# Fitting a nanobody to an HNH endonuclease family protein

How can a few antibody loops cover a surface that is both oily and polar? This site mixes aliphatic and aromatic side chains with hydroxyls, charges and exposed backbone, spread over helices, strands and loops. A binder has to bury the oily parts without stranding groups that need hydrogen bonds.

The target is an HNH endonuclease family protein from Weissella confusa, possibly a single domain of it, and the binder is a 116-residue nanobody. Every structure and binding outcome here is computed rather than measured.

Target sequence: MCLKSFTIKSWQKNQSETMLPNNLQKIHYEHILPENPKSGSEWMKDFPDDTTREHLTKTLGNATLLIGSKNEKLGNKEFSDKREIYKTSSLIENRRLAENKRWTTKEIKKRSVLLAEQFVKLYK

Starting nanobody: QVQLVESGGGLVQPRGSLRLSCAASGFTFSILSISWYRQAPGKEREMVSTIFILFRLINYSDSVKGRFTISRDNAKNTVYLHMNSLKPEDTAVYYCNAQLMGGSPWGQGTQVTVSS

In silico complex, binder last:
């Protein structure tokens, strides 16, 4: 049983604030649908319109946190590659992302609603 | 559409304490995180502490860990930086910055001076 995973989840559940569990970790925001997908990528096939893609990238449901090494970046990796990293994350929200087989407009909008509801509760 | 206003800066003696406030107004539901940065004369602006609101996580730079505490008052849309055990090296203009989905507005800054 991993004490680190339990501690983070317990604090996220019951507190408005949580300390990071490890002094070597960096935290940064990650765009799941990347801002600059590679030409010919599955990202470009699923999101071919530039204006729509730029908007969706900045949508709440497309944001998550990465906790990792100082230089780790996922960048414009395919969702299948990102999923392998999310799968092993200490954050439950990332492990939930890994349960998705695809990351399209549907998943972004669904998660946007869920996160917006969580924001409302946090600001009460 | 989000405005940030810092306050609470001032002159303090070494090993003293000070509390900075970052009051957010406007469309505050869009705020993903609030960070405190500082900039001493002739130096680059550096991160001090971040509170990630949605994910309820807090981060500190190594230089302030154990001395500074970031907190949030949900009712006032205000983030605080509690600074303890202050050193002359903490002298800087302190800025708050919000990460939004579509921008990163800054406050105007508040001066903290730790006189030796």
């Amino acid at each position: 049983m991993c004490l680190k995973s339990f501690t983070i989840k317990s604090w996220q559940k019951n507190q408005s604030e949580t300390m990071l569990p490890n002094n070597l970790q960096k935290i940064h925001y990650e765009h799941i649908l990347p801002e600059n997908p590679k030409s010919g990528s599955e990202w470009m096939k699923d999101f071919p319109d530039d204006t729509t893609r730029e908007h969706l990238t900045k949508t709440l449901g497309n944001a998550t946190l990465l906790i990792g090494s100082k230089n780790e970046k996922l960048g414009n990796k395919e969702f299948s590659d990102k999923r392998e990293i999310y799968k092993t994350s200490s954050l439950i929200e990332n492990r939930r992302l890994a349960e998705n087989k695809r990351w399209t407009t549907k998943e972004i909008k669904k998660r946007s609603v869920l996160l917006a509801e969580q924001f409302v509760k946090l600001y009460k | 559409q989000v405005q940030l206003v810092e306050s609470g800066g001032g002159l303090v003696q070494p090993r003293g304490s000070l509390r900075l406030s970052c009051a957010a107004s406007g469309f505050t539901f869009s705020i993903l995180s609030i960070s405190w940065y500082r900039q001493a004369p002739g130096k680059e602006r550096e991160m001090v502490s971040t509170i990630f609101i949605l994910f309820r996580l807090i981060n500190y730079s190594d230089s302030v860990k154990g001395r500074f505490t970031i907190s949030r008052d949900n009712a006032k849309n205000t983030v605080y930086l509690h600074m303890n055990s202050l050193k002359p090296e903490d002298t800087a203009v302190y800025y708050c910055n919000a990460q939004l989905m579509g921008g990163s507005p800054w406050g105007q800054g508040t001066q903290v001076t730790v006189s030796s």

Numbering runs sequentially along each chain and follows no antibody scheme. Each round makes substitutions in the parent, the best design so far. The nanobody's binding loops are CDR1, CDR2 and CDR3.

## Round 1: F55W

Phe55, in CDR2, rests against the target's Tyr29, Thr64, Leu65 and Glu93. Does F55W increase predicted binding, decrease it or leave it unchanged?

It increases it, and this design becomes the parent. Trp55 keeps all those contacts except Glu93. The pose shifts, and the hydrogen bond to target Tyr29 passes from the binder's Leu32 backbone to its Ser33. The larger ring may cover this strand surface better.

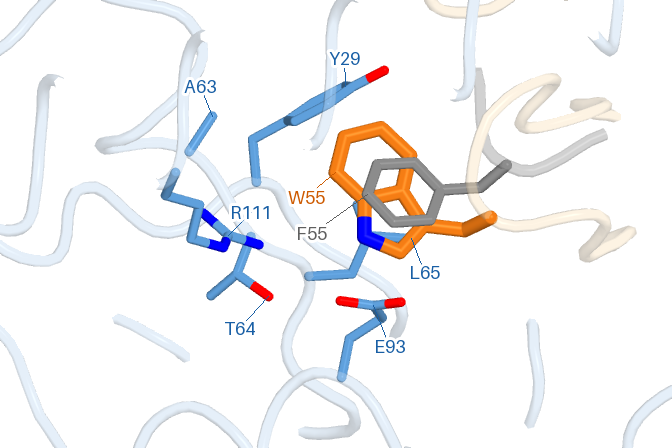
F55W near Tyr29, Thr64, Leu65 and Glu93, with the old side chain gray, the new one orange and target residues blue. These views use one predicted model apiece and draw its polar contacts as dashes; the text goes by what most predictions agree on, which may be fewer bonds.

## Round 2: T28Y/S33I/L57Y/I58V

In CDR1, Thr28's backbone hydrogen-bonds to target Tyr123, and Ser33 to Tyr29. In CDR2, Leu57 and Ile58 touch the target's Leu91 and Met19. If we make T28Y/S33I/L57Y/I58V, do we lose affinity?

Yes, predicted affinity falls sharply, and no reliable pose emerges. Isoleucine lacks serine's hydrogen-bonding hydroxyl, but any of the four substitutions could contribute.

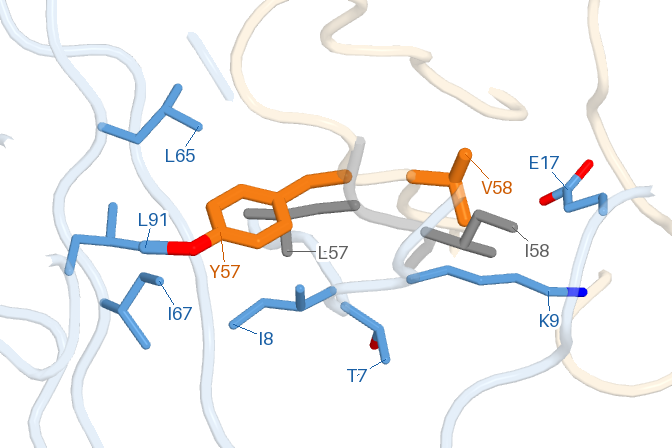
L57Y and I58V near the target's Glu17, Leu65, Ile67 and Leu91.

## Round 3: R56L

Arg56, in CDR2, lies against the target's Ser16 and Leu122. Does R56L compromise binding relative to the parent?

Yes, it compromises predicted binding and leaves the placement uncertain. Leucine is shorter and uncharged, so the position may need arginine's reach or its polar tip.

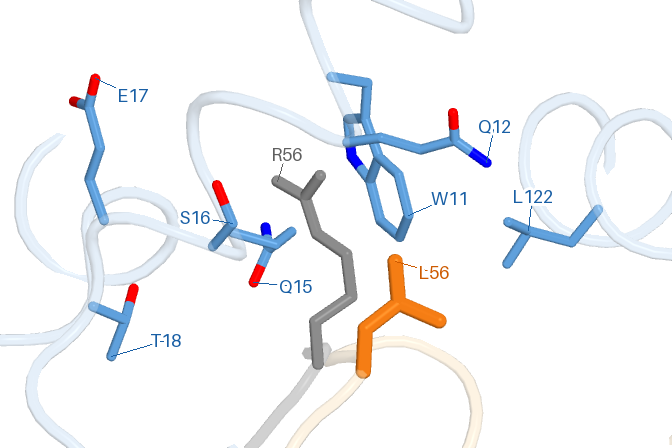
R56L near the target's Trp11, Ser16 and Leu122.

## Round 4: F29L/L32K/R56P/I58F

In CDR1, Phe29 touches target Tyr123, and Leu32 touches Tyr29 and Phe119. Arg56 meets the target's Ser16 and Leu122, and Ile58 its Met19. Does F29L/L32K/R56P/I58F improve or worsen binding?

It greatly worsens predicted binding, with no convincing pose. Lysine brings charge to an oily contact and proline constrains CDR2; both are plausible costs, though neither is isolated.

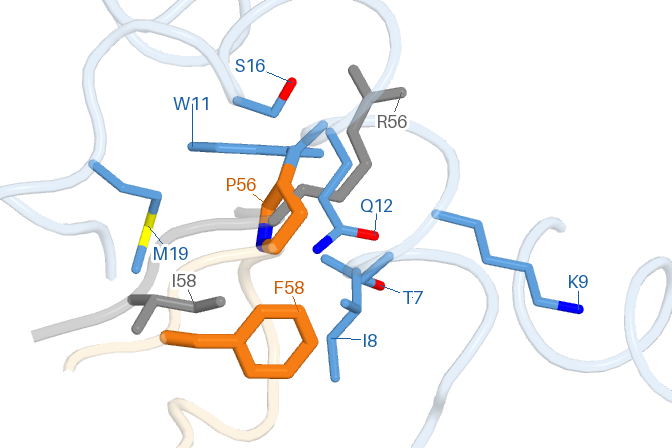
R56P and I58F near the target's Trp11, Ser16 and Met19.

## Round 5: I58R

The binder's Ile58 leans on Met19, in a target loop. Following I58R, how does the design compare with the parent?

It is predicted to bind comparably, and the parent stays. Arg58 finds no steady partner, and Arg56 loses target Leu122. Tolerance of so different a side chain suggests that position 58 is peripheral.

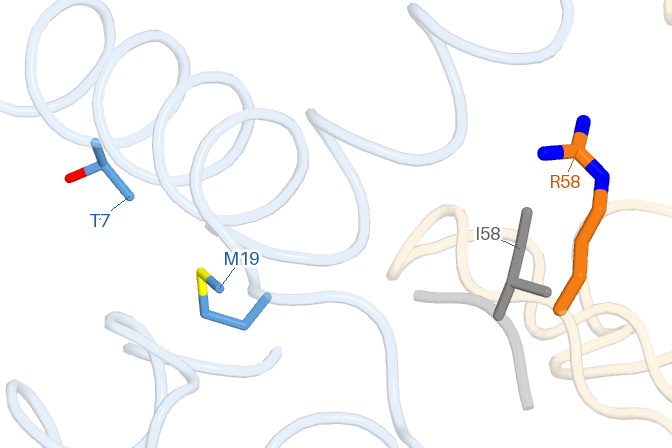
I58R near the target's Thr7 and Met19.

## Round 6: S30F/I31P/I53F/M101P

In CDR1, Ser30 has no steady contact, while Ile31's backbone hydrogen-bonds to target Tyr123. Ile53, in CDR2, also touches Tyr123, and Met101, in CDR3, meets the target's Thr59 and Leu60. Is binding increased, decreased or unchanged by S30F/I31P/I53F/M101P?

Predicted binding increases, and all four carry forward. Phe30 settles against the target's Phe119 and Tyr123, Pro31 grazes Phe119, and Phe53 both touches Tyr123 and bonds to it through the backbone. Pro101 keeps Leu60 and adds a backbone hydrogen bond to target His31.

The shifted pose costs the binder's Thr28 and Phe29 their Tyr123 contacts, and Trp55 its Tyr29 contact. Rings meeting rings and proline-stiffened loops may outweigh those losses, but the credit is shared.

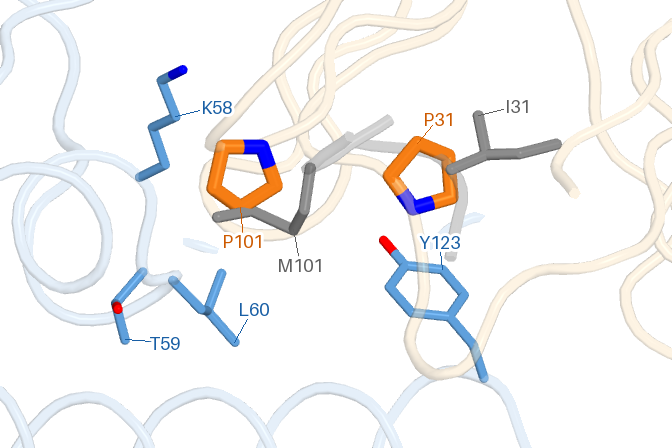
M101P and I31P near the target's Lys58, Thr59, Leu60 and Tyr123.

## Round 7: F52L

Phe52, in CDR2, covers the target's strand residues Ile27, Tyr29 and Leu65. Does making F52L cost affinity?

Yes, predicted affinity drops steeply. Leu52 keeps Ile27 and Leu65 but misses Tyr29. The binder moves, losing the Trp55 contact with target Thr64 and the Pro101 bond to His31, and new hydrogen bonds from its Asn74 and Leu100 do not compensate. Spanning this patch probably takes a broad, flat ring.

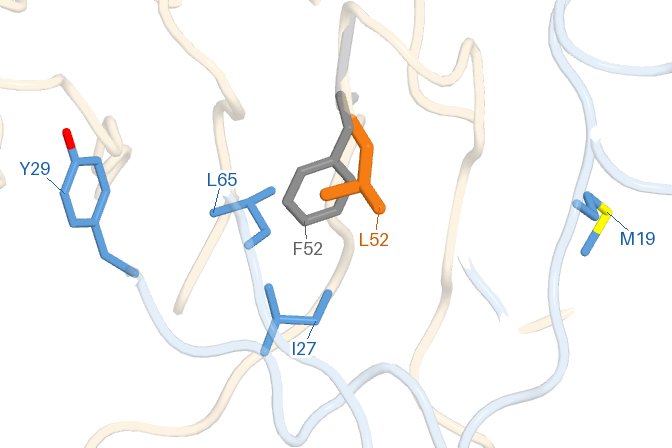
F52L near the target's Ile27, Tyr29 and Leu65.

## Round 8: R56L

In the current parent, Arg56 touches the target's Ser10 and Leu122. Does R56L compromise binding in this setting?

Yes, severely, according to the prediction. Leu56 only brushes target Tyr123, the pose shifts, and Pro101 loses its bond to His31. Leucine has now fallen short in two parents, suggesting that hydrophobicity alone cannot replace arginine.

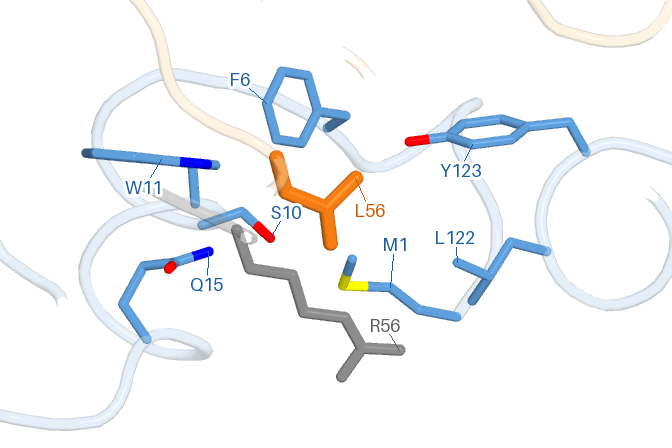
R56L near the target's Ser10, Trp11, Leu122 and Tyr123.

## Round 9: F53T/W55Y/N59F/Q99V

Phe53 touches and hydrogen-bonds to target Tyr123, and Trp55 sits on Thr64 and Leu65. Asn59, in CDR2, meets target Gln25, while Gln99, in CDR3, meets Tyr29. Will F53T/W55Y/N59F/Q99V improve or worsen binding?

Predicted binding becomes far worse. The binder is repositioned, and none of the new residues holds a steady contact. Shrinking side chains on both the helix and the strands may remove too much support at once.

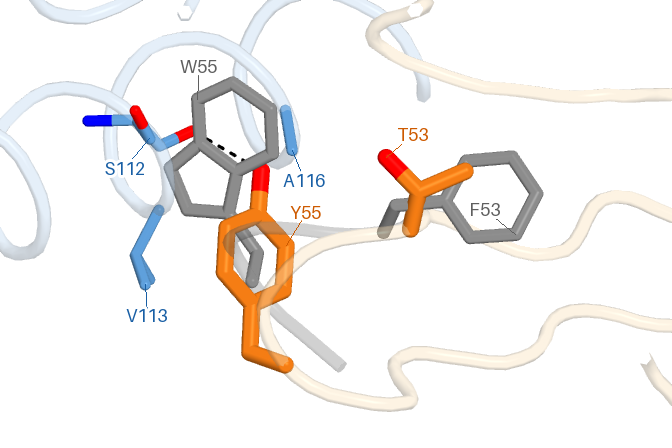
W55Y and F53T near the target's Ser112, Val113 and Ala116, with the old binder laid onto the new pose.

## Round 10: W55I/L57W/I58T/G102Q

Trp55 rests on the target's Thr64 and Leu65. Leu57 skims its Leu91, Ile58 its Glu17, Thr18 and Met19, and Gly102, in CDR3, its Lys58. After W55I/L57W/I58T/G102Q, how does binding compare with the parent's?

It is expected to be much weaker, and no dependable pose appears. Losing the ring at 55 or crowding position 57 could be responsible; this combination cannot separate them.

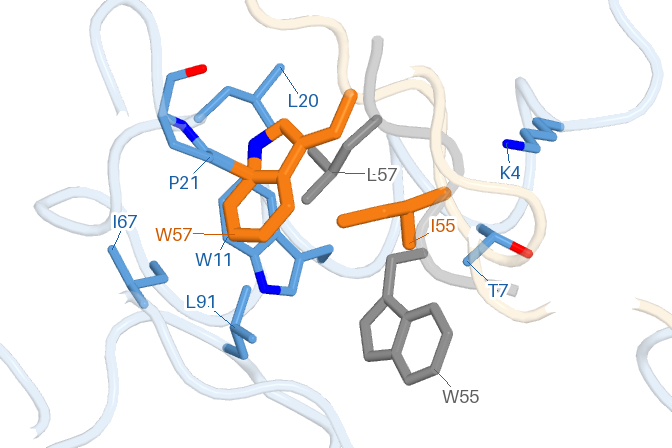
L57W and W55I near the target's Trp11, Leu20, Ile67 and Leu91.

## Round 11: Q99G

The binder's Gln99 lies against target Tyr29. Does Q99G raise binding, lower it or leave it alone?

It lowers predicted binding substantially. Gly99 hardly reaches Tyr29, and the pose changes. Glycine removes the packing surface and may also loosen CDR3.

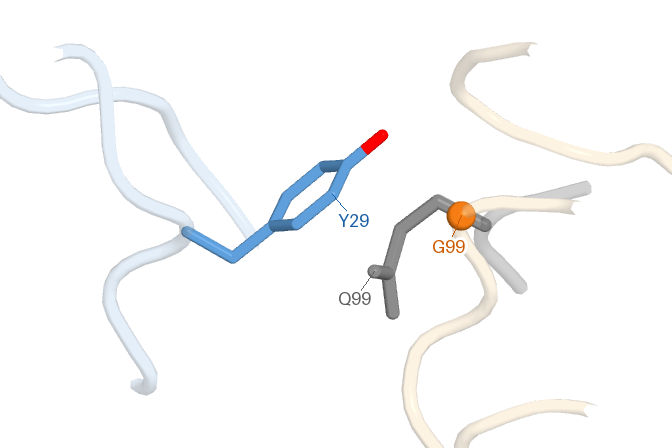
Q99G beside the target's Tyr29.

## Round 12: F30L/I51V/I58R/P101A

Phe30 touches the target's Phe119 and Tyr123, while Ile51, in CDR2, has no steady partner. Ile58 skims target residues 17 to 19, and Pro101 touches Leu60 and bonds to His31. With F30L/I51V/I58R/P101A, do we lose affinity?

Yes, predicted affinity falls. Leu30 keeps only Phe119, Val51 finds no steady contact, and Arg58 grazes Glu17 and Leu20. Ala101 retains the His31 bond but trades Leu60 for Thr59. As the pose shifts, the binder's framework Arg72 also leaves Tyr123, so thinner coverage of that tyrosine may contribute.

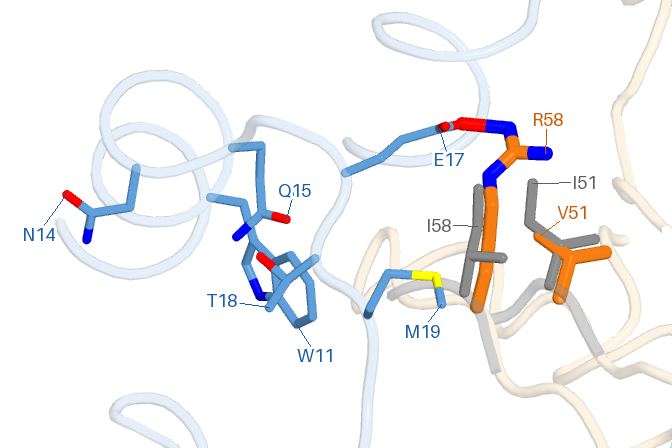
I58R and I51V near the target's Trp11, Glu17, Thr18 and Met19.

## Round 13: F52I/F53L/G102E

Phe52 covers the target's Ile27, Tyr29 and Leu65, Phe53 holds its Tyr123, and Gly102 brushes its Lys58. Does F52I/F53L/G102E compromise binding?

Yes, modelled binding is weaker. Ile52 misses Tyr29, as leucine did, Leu53 merely grazes Leu122, and Glu102 forms no steady pairing with Lys58. The shifted binder gains some oily contacts but loses the His31 bond and the packing of its Arg56 and Arg72. Losing two aromatic rings is a likely cause.

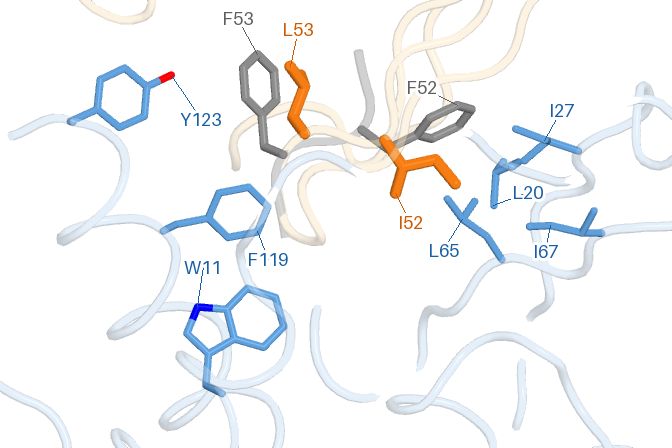
F52I and F53L near the target's Ile27, Leu65, Phe119 and Tyr123.

## Round 14: R56K

The binder's Arg56 touches the target's Ser10 and Leu122. Does R56K improve or worsen binding?

It worsens predicted binding by a wide margin. Lys56 keeps Leu122 and meets Trp11, but the pose moves and Pro101 loses target His31. Positive charge seems insufficient. Arginine's flat guanidinium group may matter, although the contacts do not show why.

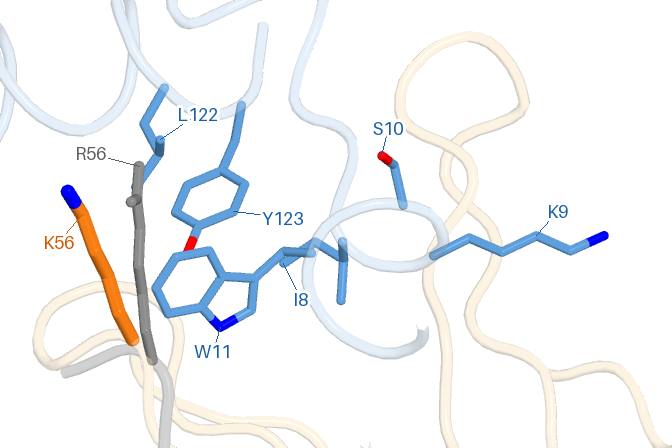
R56K near the target's Ser10, Trp11 and Leu122.

## Round 15: F30N/L32M/L54S/I58L

Phe30 meets the target's Phe119 and Tyr123, and Leu32 its Tyr29. Leu54, in CDR2, sits on the target's Leu115 and Phe119, while Ile58 skims residues 17 to 19. Following F30N/L32M/L54S/I58L, how does the design compare with the parent?

It is predicted to bind far worse, without a trustworthy pose. Asparagine and serine are small and polar, probably poor partners for this oily helix face, though neither is tested alone.

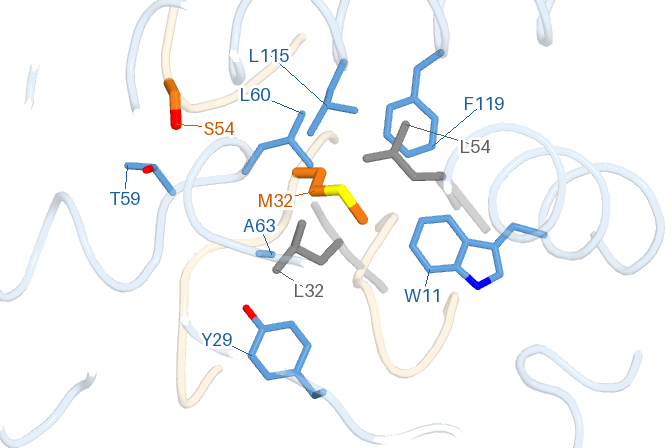
L32M and L54S near the target's Tyr29, Leu60, Leu115 and Phe119.

## Round 16: L57A

The binder's Leu57 makes only glancing contact with target Leu91. Is binding increased, decreased or unchanged by L57A?

Predicted binding decreases greatly. Ala57 touches Thr18 in a shifted pose. New oily contacts appear elsewhere, but the binder's Arg72, Gln99 and Pro101 lose their links to Tyr123, Tyr29 and His31, respectively. Leucine's own contact hardly explains so large an effect; its bulk may help position CDR2.

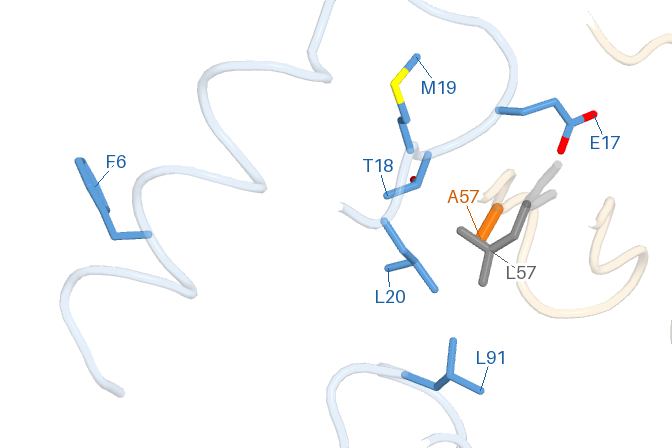
L57A near the target's Thr18, Leu20 and Leu91.

## Round 17: I51V/L54Y/L57M

Ile51 has no steady contact, Leu54 sits on the target's Leu115 and Phe119, and Leu57 skims its Leu91. If we make I51V/L54Y/L57M, do we lose affinity?

No, we gain predicted affinity, and all three are kept. Val51 touches target Trp11, Tyr54 adds Leu60 to its helix contacts, and Met57 lightly meets Leu20, Ile27, Leu65 and Leu91. The pose adjusts: the binder's Phe29 reaches Ala116, and its Asn74 bonds to the backbone of Tyr123 as Arg72 leaves that residue. A larger ring and a flexible methionine may fill the site better, though no single substitution can claim the gain.

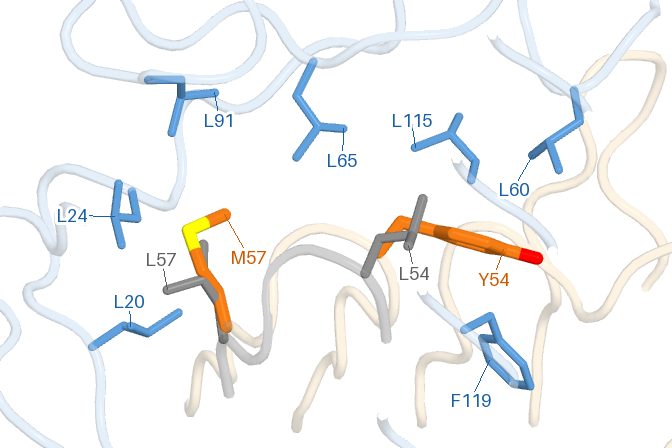
L54Y and L57M near the target's Leu60, Leu65, Leu91, Leu115 and Phe119.

## What does this target want from a binder?

The best design combines the substitutions of rounds 1, 6 and 17. It has a confidently modelled interface and is predicted to bind far better than the starting nanobody.

Final nanobody: QVQLVESGGGLVQPRGSLRLSCAASGFTFFPLSISWYRQAPGKEREMVSTVFFYWRMINYSDSVKGRFTISRDNAKNTVYLHMNSLKPEDTAVYYCNAQLPGGSPWGQGTQVTVSS

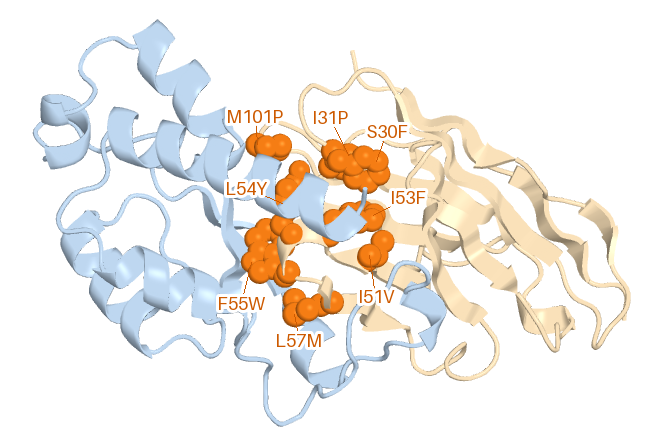
The final complex, with the target pale blue, the binder pale orange and side chains that differ from the start as orange spheres.

The predictions favor aromatic side chains over two patches. On the target's strands, the binder's Phe52 spans Ile27, Tyr29 and Leu65, while Trp55 covers Thr64 and Leu65; both choices are supported by single substitutions. On the helix bearing Leu115, Phe119 and Tyr123, the favored binder residues are Phe30, Phe53 and Tyr54, though their evidence comes only from combinations.

Around these rings, the predictions favor arginine at 56, a medium-sized hydrophobic residue at 57 and glutamine at 99, against target Tyr29. The best model also keeps hydrogen bonds from the binder's Ser33 to Tyr29, from Phe53 and Asn74 to Tyr123, and from Pro101 to His31. Position 58 looks more forgiving, at least in an early parent.

They disfavor aliphatic residues at 52, leucine or lysine at 56, alanine at 57, glycine at 99, and combinations that put small polar side chains against the helix. Even a conservative or lightly contacting substitution can be costly when it moves the whole binder.